The starting design was a 92-residue minibinder set against a peptidase S24/S26A/S26B/S26C domain-containing protein from Sphingomonadaceae.

Target sequence: MAAPFGLGDAERYFAIYIPGEAMEPRFRAGERVILDRIKPASINADVVVQLREDSGRSLWTIGRLSARNRSLIELMQYRDRVTSSIPHNKIKQIFPIIGMVDDDA

Starting binder sequence: SPSIYIYIDGNNLVIPLFGEDPIKIKFNKEGLSQEEFDELIEEALEIVKEEVEEGVEYTITVPEYDENGLALFYEGTFTDPDDLSVDSLKLN

Co-folded model of the target and the binder:
């Protein structure tokens, strides 16, 4: 992918900036990555997870999808090897990272 | 909707601007309380307010951490820059 996703693709793809150092060295803070709204996330994929909040707040996290079972997923954030288990009822959607935005002209 | 992604890179809070070099706010992340971090974010939001157009709806993403060190971020929308604050983003 040499350019930002174009018109019409915003329904399926969107981009984010990596939100800090937590995914280093795999992703550096400020890199832009492309998320897929449709593709299912696979075990060991890097993903962005939208969390369900009682307040309706839009809270998100990022990690490698290191485990999944009936009750929960497990995410790992690379730099400090932080792991966290997230119950399925706290998850609104999981978006696989499918590529990086290349900002070269 | 145009999107604004505030993020942390080392000891800089980074505010990418539309078509320009990002603005960076230096801070010391060692021993930073949640209140001090929220004040840093408020400073970044004041910069955003100066760069946005009234009446345009924006999406904004802001970094956060939980008590276990898991990096998080939250997202909000706003049209009136006077409504943009840490409190409004955390309640939305």

All structures and outcomes here were computed by a structure prediction model, and none was measured in a laboratory.

The binder's sixth strand lay along a target strand, with backbone hydrogen bonds from binder Ala71, Phe73 and Glu75 to target Thr61, Trp60 and Ser58, respectively. Nearby, binder Tyr5 and Tyr7 covered target Ile16, Tyr17, Pro19, Ala29 and Gly30, while binder Lys29 formed a salt bridge with target Glu21. Each variant was made from, and compared with, the best design so far, called the reference. Changes always refer to binder residues.

## Variant 1: Ile8 to Gln, Asp9 to Lys

Both positions lay in the second strand. Ile8 grazed the target loop from Pro19 to Glu21, along with Ala29, and Asp9 sat near the target's similarly charged Glu21 and Glu24.

The predicted effect was positive, and the variant became the reference. Gln8 kept the same light contacts, and Lys9 brushed target Glu21 and Ala29. Relief of charge repulsion is a plausible explanation, although neither change was tested alone.

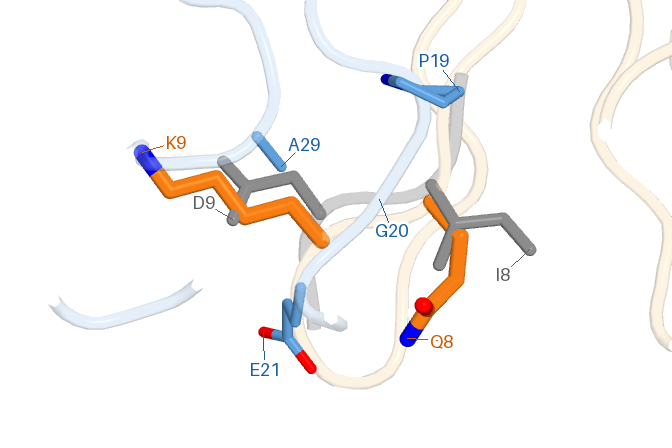
Ile8 to Gln and Asp9 to Lys beside target Pro19, Gly20, Glu21 and Ala29, with old side chains in gray, new ones in orange and target residues in blue. Throughout, dashed lines are the polar contacts of just the one model drawn; only those that persist from model to model count as bonds in the text.

## Variant 2: Leu72 to Glu, Phe73 to Leu

In the sixth strand, Leu72 rested against target Leu59 and Thr61. Phe73 contacted target Pro19, Trp60 and Thr61, and its backbone paired with Trp60.

By the model, this variant was far less likely to bind, and it was dropped. It could not be placed reliably on the target. A charge beside Leu59 and the loss of a broad aromatic ring could each have disrupted the nonpolar packing.

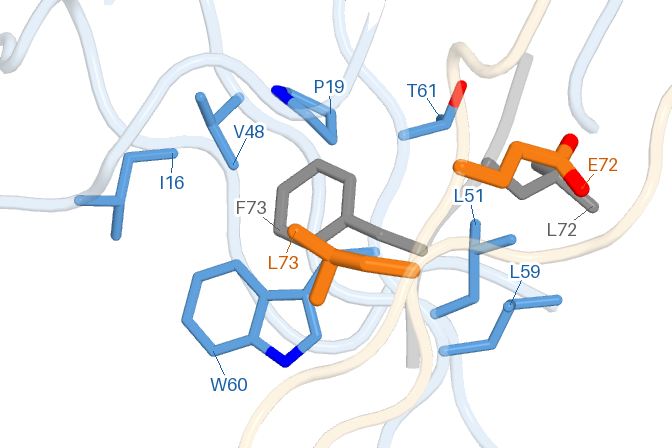
Leu72 to Glu and Phe73 to Leu, shown with target Pro19, Leu59, Trp60 and Thr61.

## Variant 3: Ala71 to Leu

Ala71, also in the sixth strand, made backbone hydrogen bonds to target Thr61 and Gln77, but its methyl group offered little packing.

The variant outperformed the reference by a wide margin in silico and replaced it. Leu71 kept those bonds and reached target Pro19, Gly20 and Ala22. Elsewhere, binder Glu75 gained a hydrogen bond to target Ser58 and contact with Trp60, while binder Leu72 lost contact with target Leu59. The larger nonpolar side chain probably filled space against the target loop that alanine had left empty.

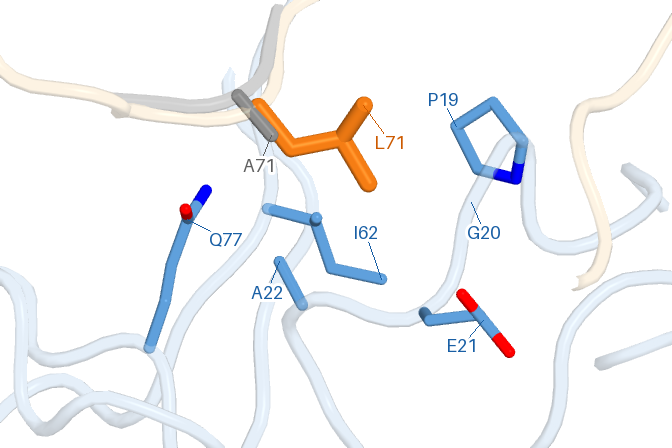
Ala71 to Leu, with target Pro19, Gly20, Ala22 and Gln77.

## Variant 4: Tyr7 to Pro, Phe73 to His

Tyr7, in the second strand, lay against target Pro19, Ala29 and Gly30. Phe73 touched Pro19 too, along with target Ile16, Trp60 and Thr61.

The predicted effect was strongly negative, so the reference stood. No dependable arrangement of the complex emerged. Proline lacks a backbone NH and tends to distort strands, while histidine is more polar than phenylalanine; either might have undermined the packing around Pro19.

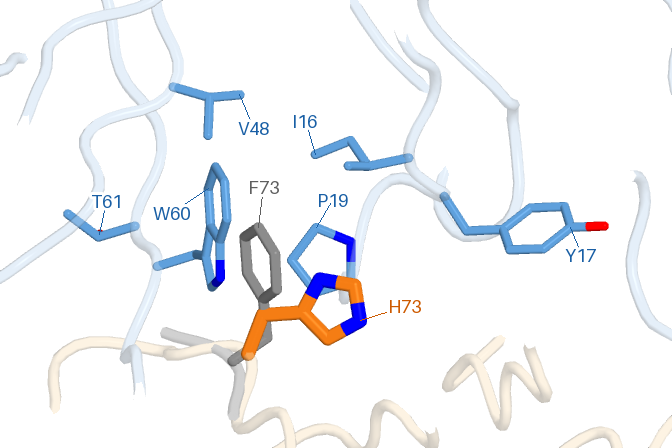
Phe73 to His, with target Ile16, Pro19, Trp60 and Thr61.

## Variant 5: Leu70 to Asn, Leu89 to Asn

Leu70, in the sixth strand, nestled against target Gln77, Val82 and Ser84. Leu89, in the second helix, just reached target Arg57.

This pair underperformed in silico and was set aside. Asn70 only skimmed the same patch, and Asn89 had no consistent contact. Binder Glu75 also lost hydrogen bonds to target Ser58 and Trp60. Poorer nonpolar cover of Val82 may have mattered, but the change at 89 could have contributed.

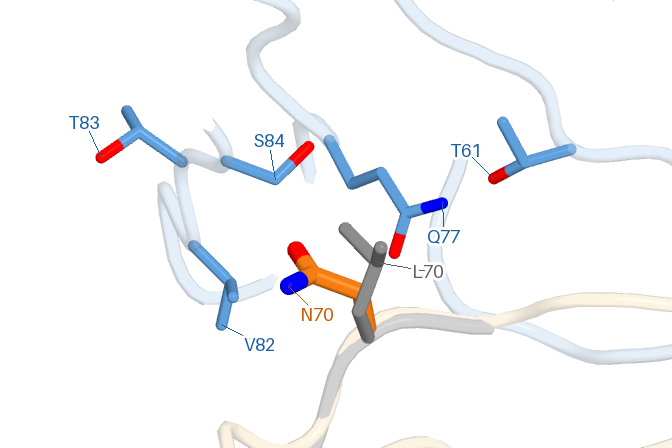
Leu70 to Asn, with target Gln77, Val82 and Ser84.

## Variant 6: Tyr5 to Asn, Leu91 to Glu

Tyr5, in the first strand, leaned on target Ile16 and Tyr17 and hydrogen-bonded to the backbone of Ala15. Leu91, in the second helix, lightly touched target Ser55.

The model judged this variant more likely to bind, making it the new reference. Asn5 retained only the Tyr17 contact, while Glu91 brushed target Ser55 and Arg57. An acid near arginine could be favorable, but no salt bridge appeared, and the contacts did not clearly explain the gain.

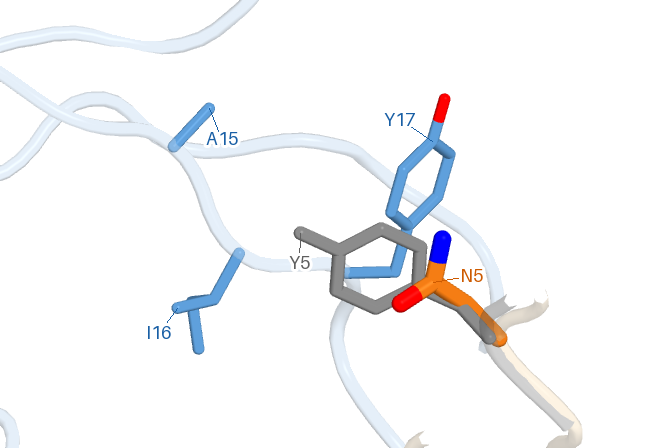
Tyr5 to Asn, with target Ala15, Ile16 and Tyr17.

## Variant 7: Glu51 to Lys, Ser88 to Asn

Glu51 in the first helix and Ser88 in the second had no lasting contact with the target.

The predicted effect was neutral, and neither change was kept. Both new side chains also stayed clear of the target, which probably explains the tolerance. Binder Phe73 lost its packing against target Thr61 at no evident cost.

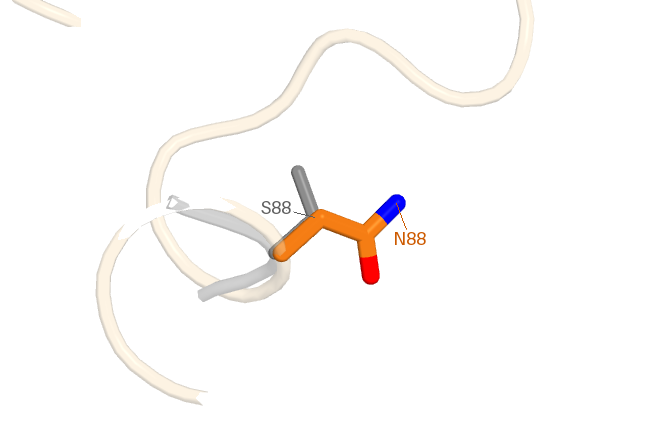
Ser88 to Asn, with no target residue close enough to draw.

## Variant 8: Asn5 to Tyr, Leu71 to Ala

These changes restored two starting residues. Asn5 had touched target Tyr17, and Leu71 had covered target Pro19, Gly20 and Ala22.

In silico, the variant fell far below the reference and was discarded. Tyr5 still touched Tyr17, and Ala71 kept its backbone bonds but lost the loop packing. Binder Pro63 also lost contact with target Pro19. Since variant 3 had isolated the benefit of Leu71, its removal probably accounted for much of the decline.

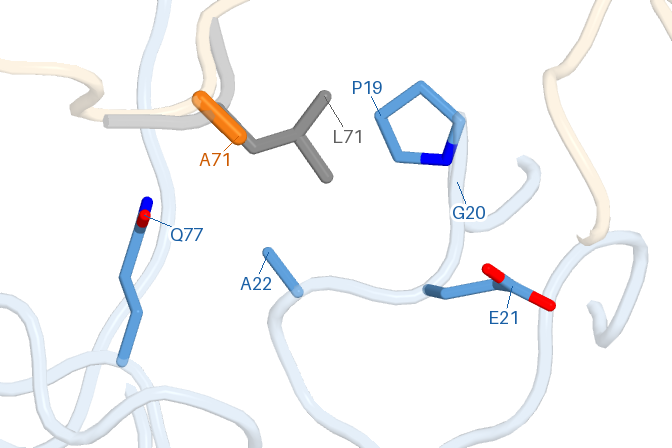
Leu71 to Ala, with target Pro19, Gly20, Ala22 and Gln77.

## Variant 9: Gly69 to Leu, Phe73 to Tyr

Gly69, in the sixth strand, grazed target Gln77 and Val82. Phe73 sat against target Pro19, Trp60 and Thr61.

Binding became much less likely, by the model, and the reference was retained. Leu69 made no stable contact. Tyr73 kept the backbone pairing but traded Thr61 for target Ile16, and binder Pro63 lost target Pro19. The added hydroxyl may have fitted poorly, or replacing a flexible glycine may have strained the backbone.

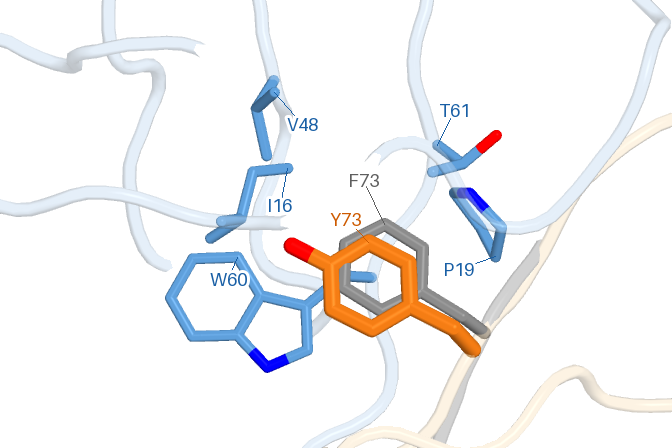
Phe73 to Tyr, with target Ile16, Pro19, Trp60 and Thr61.

## Variant 10: Phe18 to Pro

Phe18 lay in a binder loop with no regular contact with the target.

The variant performed about as well as the reference in silico and was not adopted. Pro18 likewise stayed off the interface, and binder Phe73 again lost target Thr61. The loop apparently accommodated proline.

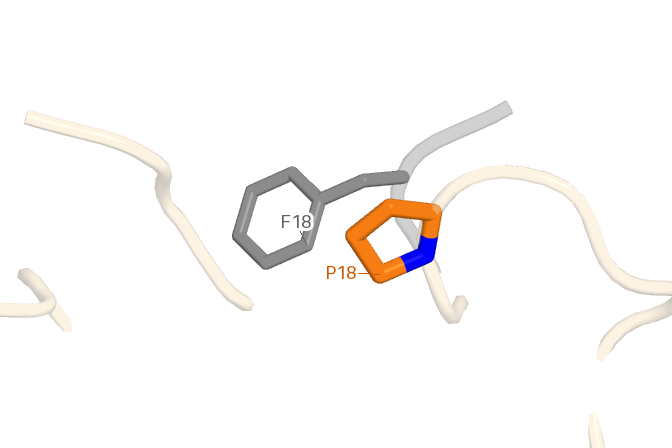
Phe18 to Pro, with no target residue within drawing range.

## Variant 11: Ser88 to Asn

This helix position, away from the target, was now changed alone.

The likelihood of binding was essentially unchanged, by the model, so serine stayed. Asn88 found no partner on the target, as might be expected for a small polar swap outside the interface.

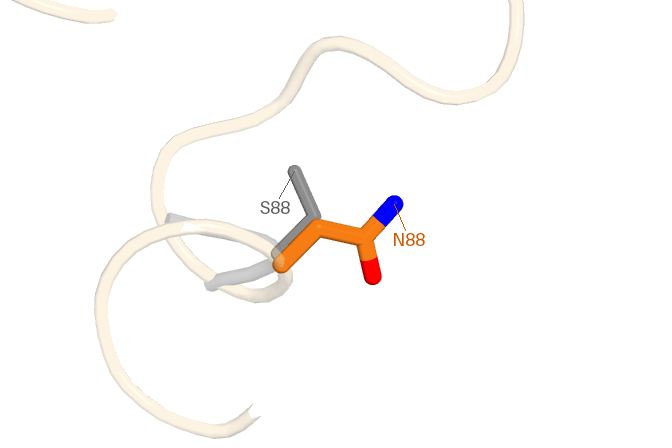
Ser88 to Asn alone, with no target residue near enough to show.

## Variant 12: Glu51 to Lys

The charge at this noncontacting helix position was also reversed on its own.

The predicted effect was negligible, and the reference remained. Lys51 did not engage the target, and binder Phe73 once more lost target Thr61. With variant 11, this suggested that variant 7 had not concealed opposing effects.

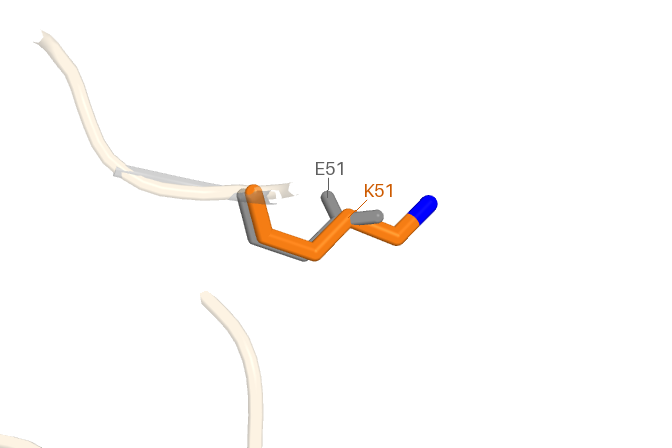
Glu51 to Lys, with no target residue close enough to appear.

## Variant 13: Leu71 to Ile, Glu75 to Gln

Leu71 lay against target Pro19, Gly20 and Ala22. Glu75, farther along the sixth strand, bonded to target Ser58 through both backbone and side chain.

The variant underperformed in silico and was not carried forward. Ile71 additionally reached target Met23 and Ile62, but Gln75 lost the Ser58 bonds and rested on target Trp60. Binder Pro63, Leu70 and Leu72 also shed contacts. Either isoleucine's branching near the backbone or the amide at 75 may have shifted the strand, so wider contact at one position did not guarantee a better interface.

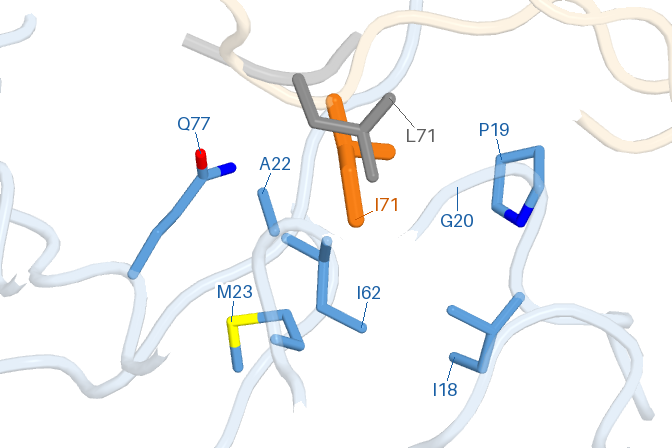
Leu71 to Ile, with target Pro19, Gly20, Ala22, Met23 and Ile62.

## Variant 14: Ile23 to Val

Ile23, in the fourth strand, had no persistent target contact.

The model found binding about equally likely, and the change was left out. Val23 also stayed away from the target, and the fold presumably tolerated a slightly smaller nonpolar residue.

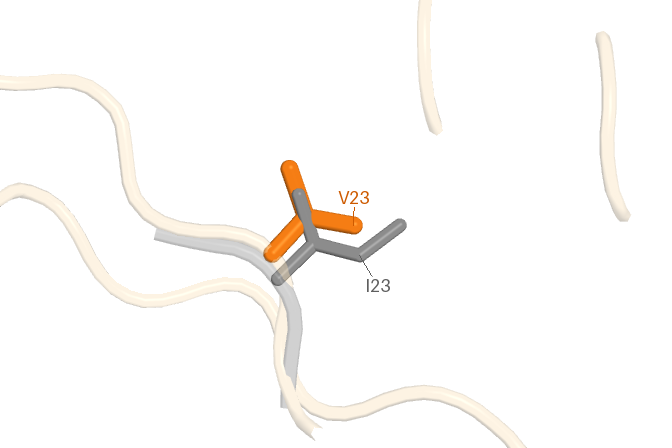
Ile23 to Val, with no target residue near enough to draw.

## Variant 15: Leu70 to Ser, Leu71 to Lys

Leu70 covered target Gln77, Val82 and Ser84, while Leu71 met the Pro19 loop and made backbone bonds to target Thr61 and Gln77.

The predicted effect was sharply negative, and both leucines were retained. Ser70 had no consistent contact, and Lys71 merely grazed target Trp60 and Thr61, without the backbone bonds. Replacing adjacent nonpolar side chains with polar ones probably unseated this end of the strand.

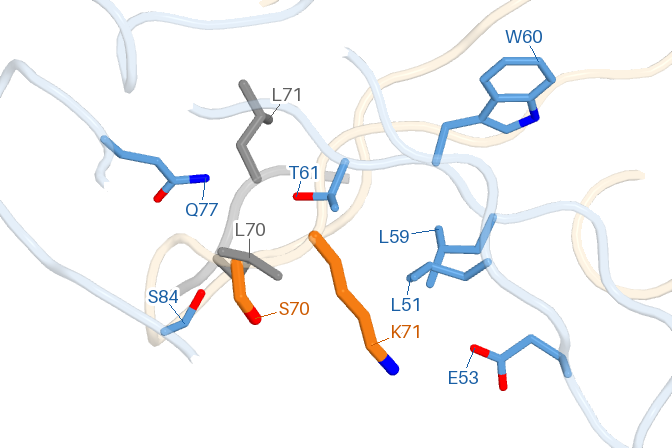
Leu70 to Ser and Leu71 to Lys, with the old binder laid onto the new pose beside target Trp60, Thr61, Gln77 and Ser84.

## Variant 16: Ile6 to Phe, Pro63 to Asp

Ile6, in a loop, brushed target Pro19, and Pro63, in the fifth strand, pressed against the same residue.

This variant underperformed severely in silico and was rejected. The model could not settle on a credible complex. A charge beside Pro19 may have been unfavorable, or the bulkier Phe6 may have disturbed the binder's fold.

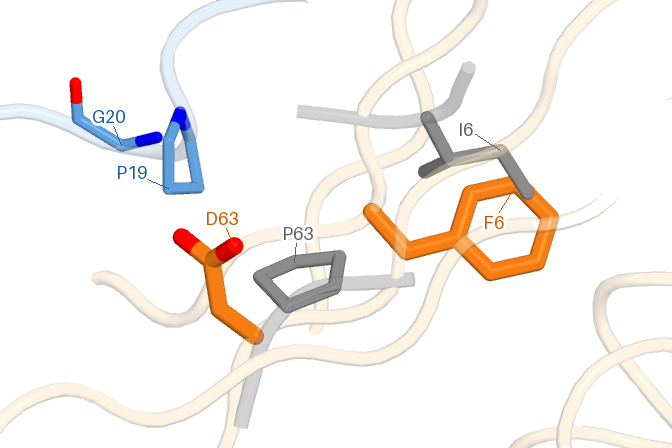
Ile6 to Phe and Pro63 to Asp, with target Pro19 and Gly20.

## What the predictions favored

The best design was variant 6, carrying Tyr5 to Asn, Ile8 to Gln, Asp9 to Lys, Ala71 to Leu and Leu91 to Glu. It far outperformed the start in silico, with a confidently predicted interface.

Final binder sequence: SPSINIYQKGNNLVIPLFGEDPIKIKFNKEGLSQEEFDELIEEALEIVKEEVEEGVEYTITVPEYDENGLLLFYEGTFTDPDDLSVDSLKEN

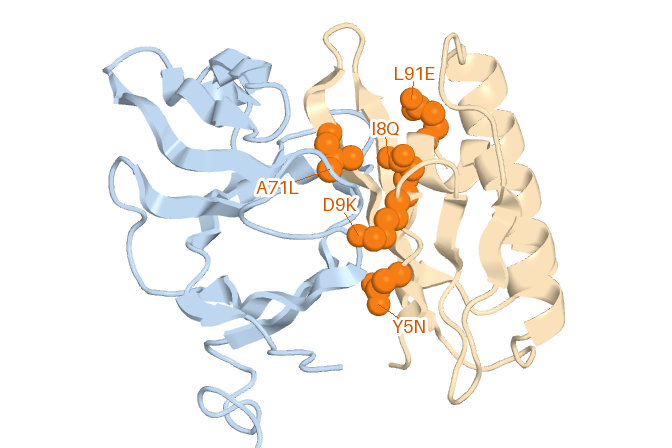
The final complex, with the target in pale blue, the binder in pale orange and side chains that differ from the start as orange spheres.

The predictions favored a binder strand hydrogen-bonded along target Ser58 to Thr61, with nonpolar packing around the target's Pro19 loop. The clearest evidence was for leucine at binder position 71, the only change that helped when tested alone. Paired changes suggested keeping Leu70 against target Val82, Leu72 against Thr61, Phe73 against Pro19 and Trp60, and Glu75 bonded to Ser58. Binder Tyr7 and Pro63 completed the cover over target Pro19.

Near target Glu21 and Glu24, the preferred design had lysine instead of an acid at binder position 9 and kept the Lys29 salt bridge. Changes at binder positions 18, 23, 51 and 88 made little difference. The predictions argued against shrinking Leu71, placing polar or charged side chains at binder positions 63 and 70 to 72, or replacing Phe73, even with another aromatic residue, although most of these cautions rested on changes tested in pairs.